Side-chain choices in a minibinder for YunG

The starting design is a 74-residue minibinder, modelled with its first and third helices against the bacterial protein YunG.

Target sequence: MTTGCPSLTGLYHKLREAWSVETGGKWRPDNPAAGQCSVTALVVQAQLGGEILKTDVNGAWHFYNQVDGRRVDFTMSQFDSPIGYDDQPSNRQEALDDTSMKQYELLLGRIRSG

Starting design: MTLEEKEQRIISYFDLHLSGEITLEQAAEMIKFFDNAPKELREKYAFEFADFKRMIAIKAAAARAEALGLKPYN

In silico complex, binder last:
């Protein structure tokens, strides 16, 4: 790993600081990733490229990312039990339908300013 | 080891975790390393490490259940 490459941990650190009830209404101080999966998948794709993936969790879509061929789930900490990763292909429109342009622009702006 | 080198090792373990590639053995190594890390690093990554430990405990419980012939959570 080179010092010039953005790390997954570095982006995660920024996301944790940027998540709020305004980026996902289920946000709580003790579960800041709650409700953030779709908006986060969009921001991660904008920052690191790659694909958006999805899996079914209890009848609702959970969105995450594939970056350089690796599955990456920045919001996995919201769950209190293991989940299955089906790695179903998704896209920006599906993720955006689960959140809003306003929430996406807010989170992205926070990541880029911070 | 310099402070920067210790930080890069912490980051590399977290990166493996975020990509789902960390083994339980590597997780145990990380916990030991982090617990002995300088206070500055422990404070900087306190949230990430708390999340890490919680998620590893969940993974370990699922692995134990599977070894005992029980069905793990999905």
């Amino acid at each position: 790993m080179t010092t010039g490459c953005p790390s997954l941990t570095g982006l995660y650190h920024k996301l944790r600081e940027a998540w709020s009830v305004e980026t996902g209404g289920k946000w709580r101080p003790d579960n800041p990733a709650a409700g953030q999966c779709s908006v986060t998948a969009l921001v991660v794709q904008a920052q690191l490229g790659g694909e958006i993936l999805k899996t079914d969790v209890n009848g609702a879509w959970h969105f995450y990312n594939q970056v350089d061929g690796r599955r990456v789930d920045f919001t996995m900490s919201q769950f209190d039990s293991p989940i299955g990763y089906d790695d179903q292909p998704s896209n920006r429109q599906e993720a955006l339908d689960d959140t809003s342009m306003k929430q996406y622009e807010l989170l992205l702006g926070r990541i880029r300013s911070g | 080891m310099t402070l920067e080198e210790k930080e890069q090792r912490i980051i590399s373990y977290f990166d493996l975790h975020l990509s789902g590639e960390i083994t339980l053995e590597q997780a145990a190594e990380m916990i030991k390393f982090f617990d002995n890390a300088p206070k500055e690093l422990r404070e900087k990554y306190a949230f990430e490490f708390a999340d890490f430990k919680r998620m590893i405990a969940i993974k370990a419980a699922a692995a134990r259940a599977e070894a005992l012939g029980l069905k793990p959570y999905n």

The binder's first helix lies across the target's Leu8, Thr9 and Tyr12 and reaches Phe74. Its third helix runs from the target's His13 and Arg16 to the stretch between Met76 and Pro82. All structures and outcomes here come from computation, not measurement. Each variant is compared with the current lead, initially the starting design.

To begin simply, what does Q8H do to affinity? It is predicted to leave it about the same. Neither glutamine nor histidine at this first-helix position keeps a steady contact with the target, so there is little to gain or lose. Gln8 stays.

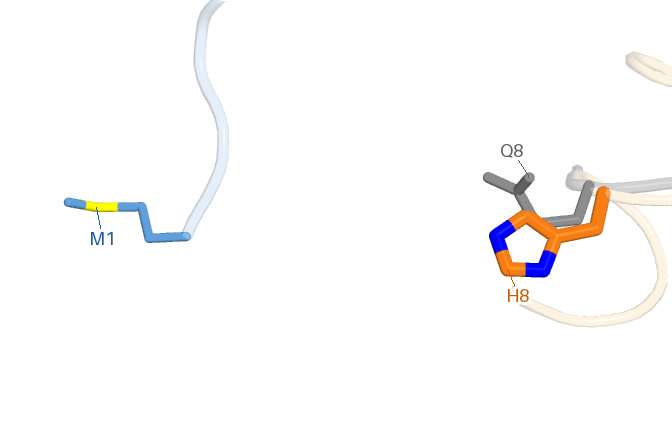
Q8H and target Met1, with the old side chain gray, the new one orange and target residues blue, as in every close-up. Throughout, dashed lines are the polar contacts of just the one model drawn; the text follows the consensus of the predictions, so the two can differ.

Does L18E undermine what the current lead does well? Yes, predicted binding falls sharply. Leu18, in the first helix, nestles against the target's Leu8, Tyr12 and Phe74, and its backbone hydrogen-bonds to that of Asp73. With glutamate, the binder cannot be placed reliably, probably because burying a charge among those nonpolar groups is costly.

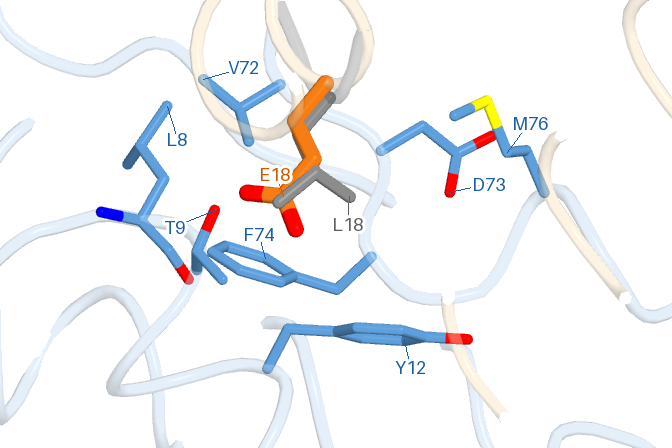
L18E laid onto the earlier design's pose, with target Leu8, Tyr12, Asp73 and Phe74.

How does I58T rate as a change to binding? Harmful, by prediction. Ile58, in the third helix, rests on the target's Asp80, Ser81 and Pro82. The smaller, more polar threonine only grazes that loop, which suggests that nonpolar bulk matters here. Binder Phe47 also loses its packing against target Arg16.

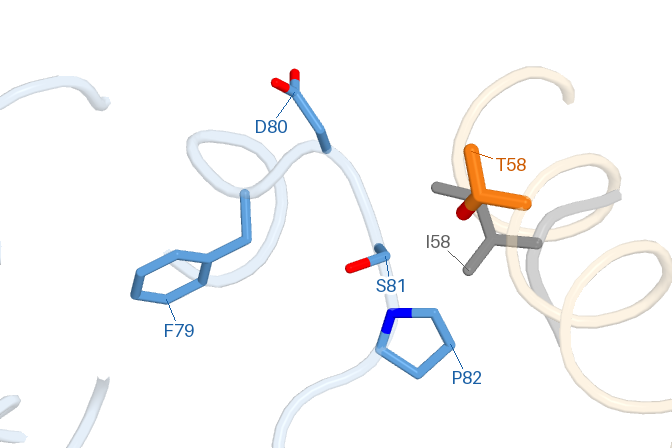
I58T beside target Asp80, Ser81 and Pro82.

How would R54S change engagement with the target? It greatly weakens the modelled engagement. Arg54 reaches from the third helix to hydrogen-bond with the backbone of target Ser77 and Phe79. Serine is presumably too short to replace those bonds, and the variant has no dependable position on the target.

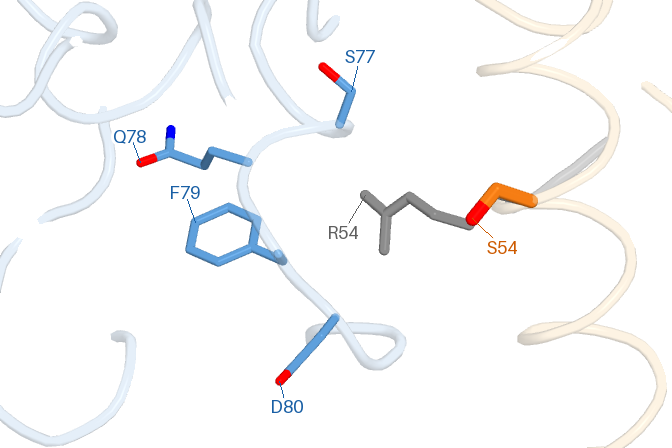
R54S with target Ser77, Gln78, Phe79 and Asp80.

Is Y73L positive, negative or null for predicted affinity? Null, most likely. Tyr73, in a binder loop, leans on the target's Ser81 and Pro82, whereas leucine makes no lasting contact. That packing appears dispensable, but removing it gains nothing, so tyrosine stays.

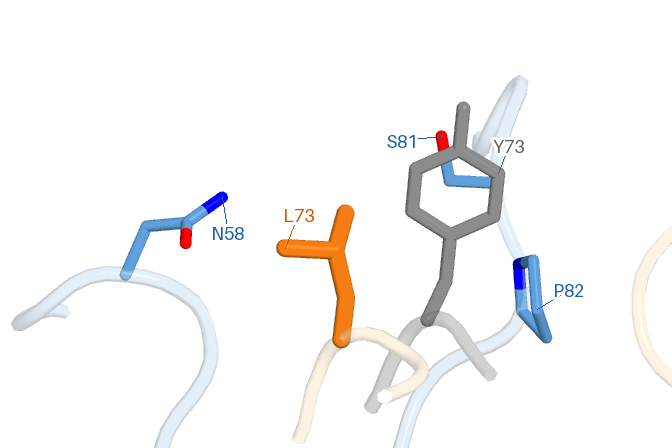
Y73L near target Asn58, Ser81 and Pro82.

What is the binding outcome of L18Y? Impaired binding is predicted. Tyrosine keeps leucine's contacts with target Leu8, Tyr12 and Phe74 and adds Thr9, but the backbone hydrogen bond to Asp73 disappears. The larger ring may hold the two backbones apart in this design.

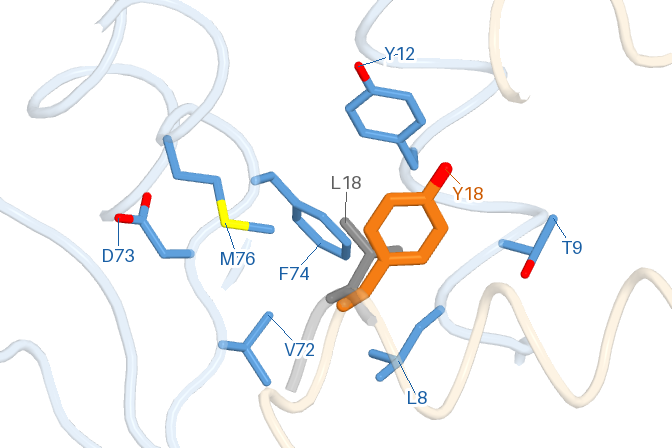
L18Y among target Leu8, Thr9, Tyr12, Asp73 and Phe74.

What does F14M do to affinity? The computed affinity hardly moves. Phe14, in the first helix, lies against target Thr9, and methionine does the same. A flexible nonpolar chain seems to serve as well as an aromatic ring. The current lead keeps Phe14.

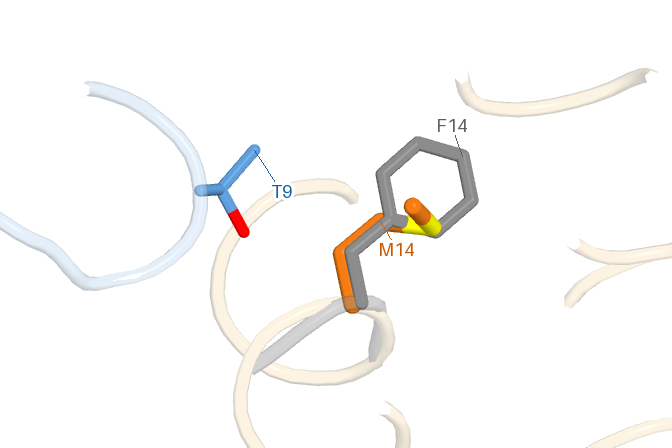
F14M beside target Thr9.

Does S19T undermine the current lead? No, it builds on it, with better predicted binding. At this first-helix position, serine and threonine both just brush the target's Leu8, Arg70, Arg71 and Val72, while elsewhere binder Phe14 gains packing against target Tyr12. The added methyl group may adjust how the helix sits, though its own contacts do not explain the gain. S19T is carried forward.

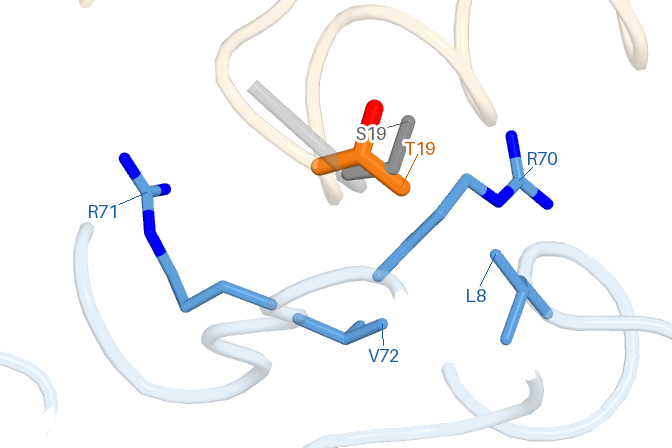
S19T with target Leu8, Arg70, Arg71 and Val72.

How should K44F be rated for binding? Beneficial, according to the prediction. Lys44, in the third helix, scarcely meets target His13, while phenylalanine packs against it. A flat aromatic ring plausibly offers histidine a better surface than a mobile, charged chain does. Binder Glu48 also gains contact with target Arg16, although the contact between binder Phe14 and target Tyr12 goes. K44F joins S19T in the current lead.

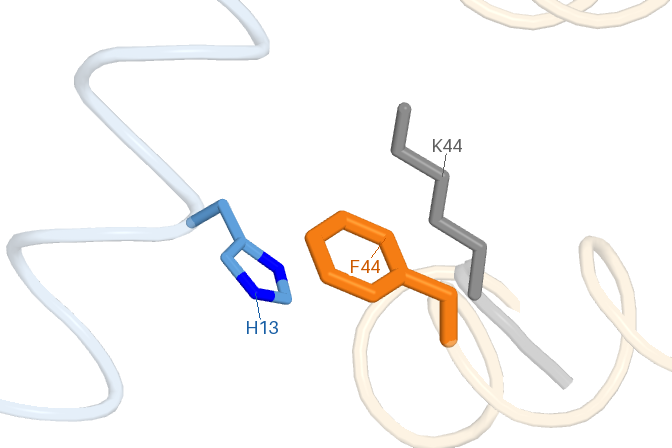
K44F beside target His13.

How would I58R alter engagement? It is expected to weaken it. Isoleucine covers target Asp80, Ser81 and Pro82; arginine packs only against Asp80 and hydrogen-bonds to the backbone of Phe79 and Asp80. Meanwhile binder Arg54 loses its own bond to target Phe79. The two arginines may compete, and, as with threonine, the target loop loses nonpolar cover.

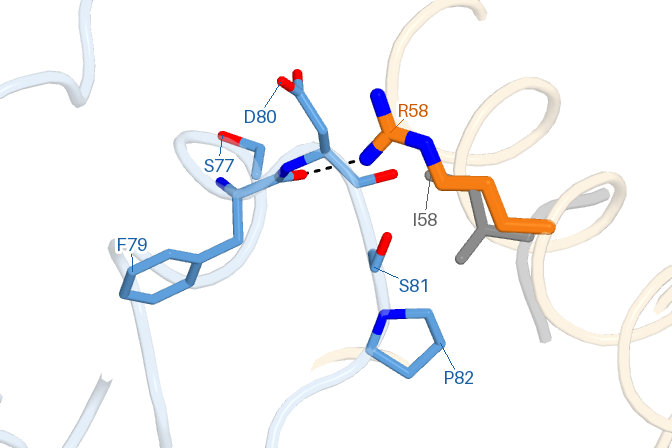
I58R with target Phe79, Asp80, Ser81 and Pro82.

With Thr19 and Phe44 now in the binder, is L18Y positive, negative or null for affinity? Roughly null, as computed. Tyrosine again adds target Thr9 to leucine's packing partners, but this time the backbone bond to target Asp73 survives, which may explain the milder result. Binder Asp15 loses a backbone hydrogen bond to target Thr9, and binder Glu48 its contact with target Arg16. Leu18 stays.

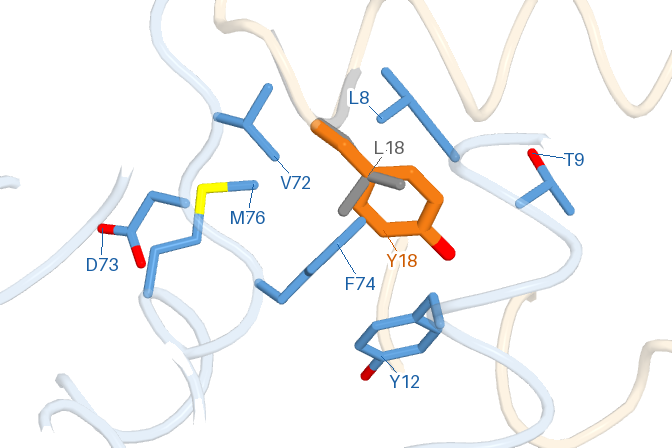
L18Y with target Leu8, Thr9, Tyr12, Asp73 and Phe74.

How is binding best characterised after F14K? Severely impaired, in the prediction. Phenylalanine sits against target Thr9, but with lysine no trustworthy arrangement of the complex emerges. Since methionine is tolerated, the likely trouble is the charge rather than the missing ring.

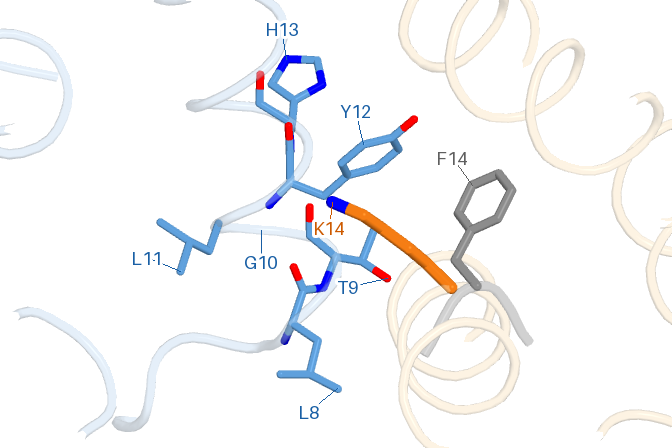
F14K laid onto the earlier design's pose, with target Leu8, Thr9, Tyr12 and His13.

What happens to affinity with F47Y? Little change is predicted. In the current lead, Phe47 on the third helix only skims target Arg16. Tyrosine settles against both Arg16 and Pro32 of the target, yet the extra contact brings no clear benefit, and the substitution is not kept.

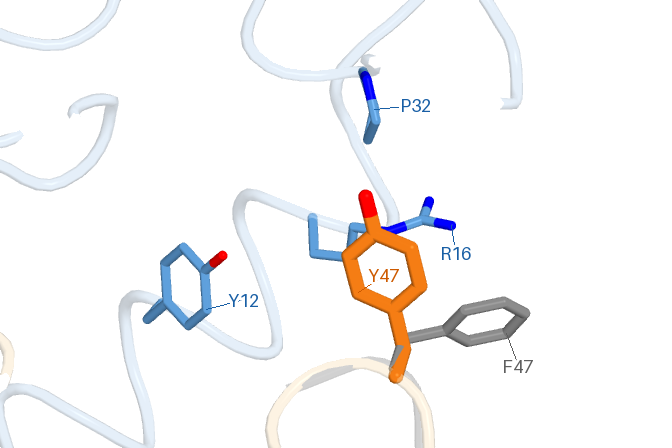
F47Y near target Tyr12, Arg16 and Pro32.

Does D51L undermine the current lead's modelled hold on the target? Yes, it does. Asp51, in the third helix, hydrogen-bonds to target Tyr12 and forms a salt bridge with Arg16. Leucine can do neither and rests on target Ser77 instead, apparently a poor exchange. Elsewhere, binder Phe47 gains contact with target Pro32, and binder Asp15 loses a backbone hydrogen bond to target Thr9.

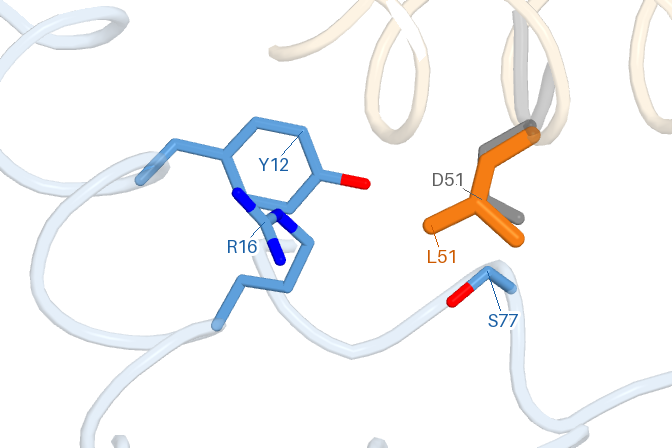
D51L with target Tyr12, Arg16 and Ser77.

What rating does D15Q earn for predicted binding? Harmful, most likely. Asp15, in the first helix, ties into target Thr9 through side-chain and backbone hydrogen bonds. Glutamine gives these up and simply lies against target Leu8. A short carboxylate often suits the exposed backbone at the start of a helix, where Thr9 sits, and the longer, neutral amide probably misses that geometry.

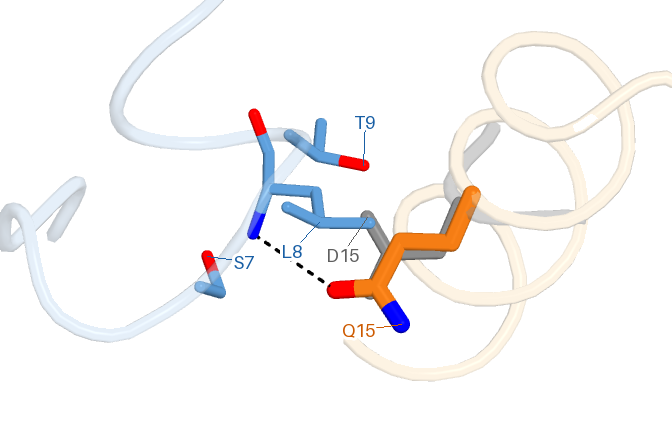
D15Q beside target Ser7, Leu8 and Thr9.

How would F47K change engagement? It strengthens the predicted engagement. Where phenylalanine hardly reaches target Arg16, lysine lies along it, though this brings two positive charges close together. Binder Asp15 also loses a backbone hydrogen bond to target Thr9, and binder Glu48 its packing against target Arg16. The contacts do not account for the improvement. F47K is carried forward with S19T and K44F.

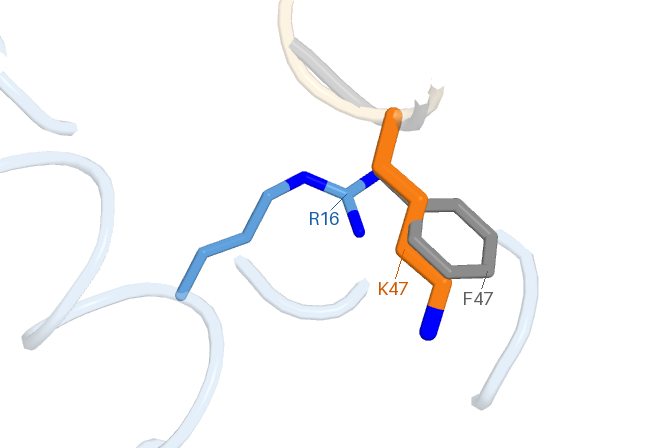
F47K beside target Arg16.

Is L18S positive, negative or null for affinity? Strongly negative, by prediction. Of leucine's contacts with target Leu8, Tyr12 and Phe74, serine retains only Phe74, and the backbone bond to target Asp73 is gone. A small polar side chain probably leaves this hydrophobic hollow underfilled.

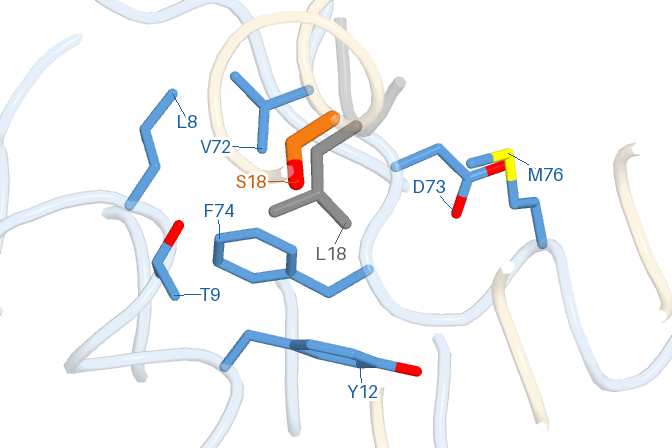
L18S among target Leu8, Tyr12, Asp73 and Phe74.

What binding outcome follows from F44W? Greatly impaired binding is expected. Phenylalanine fits against target His13, whereas the tryptophan variant cannot be positioned with confidence. Its double ring may be too bulky, though there are no reliable contacts to confirm this.

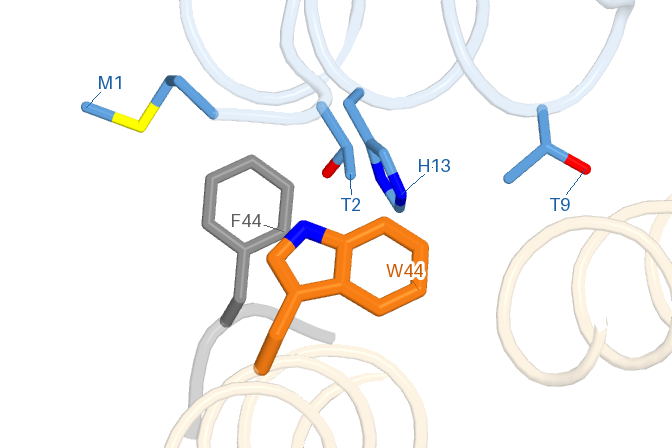
F44W with target Met1, Thr2, Thr9 and His13.

The best design of the series carries S19T, K44F and F47K, and its predicted binding is far better than that of the start, with a confidently modelled interface.

Final design: MTLEEKEQRIISYFDLHLTGEITLEQAAEMIKFFDNAPKELREFYAKEFADFKRMIAIKAAAARAEALGLKPYN

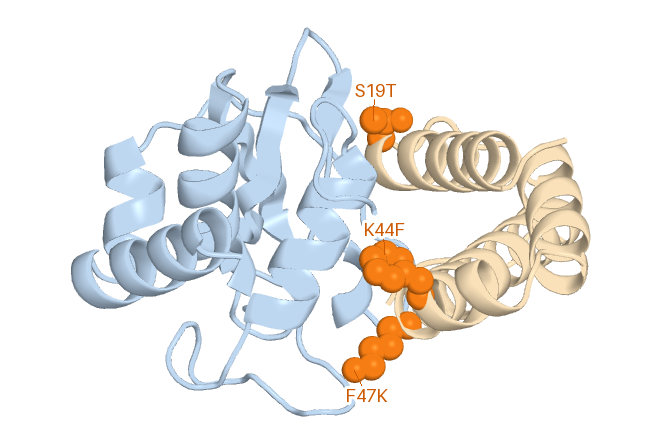
The whole final complex, with the target pale blue, the binder pale orange and the side chains that differ from the start as orange spheres.

On the binder's first helix, the predictions favor leucine at 18 for the target's Leu8, Tyr12 and Phe74, along with aspartate at 15 and a nonpolar side chain at 14 for target Thr9. Threonine is preferred to serine at 19, where it ends up against target Arg70. On the third helix, they favor phenylalanine at 44 for target His13, aspartate at 51 for target Tyr12 and Arg16, arginine at 54 for the backbone of target Ser77 and Phe79, and isoleucine at 58 for the target loop from Asp80 to Pro82. Lysine is preferred at binder position 47 for unclear reasons, while positions 8 and 73 tolerate the substitutions tried.

In the binder, the predictions discourage lysine at 14, glutamate or serine at 18, tryptophan at 44 and polar replacements at 58, and tyrosine at 18 is neutral at best. They also favor keeping the hydrogen bonds made by positions 15, 51 and 54, so that well-fitted nonpolar side chains are flanked by polar ones of suitable length and charge.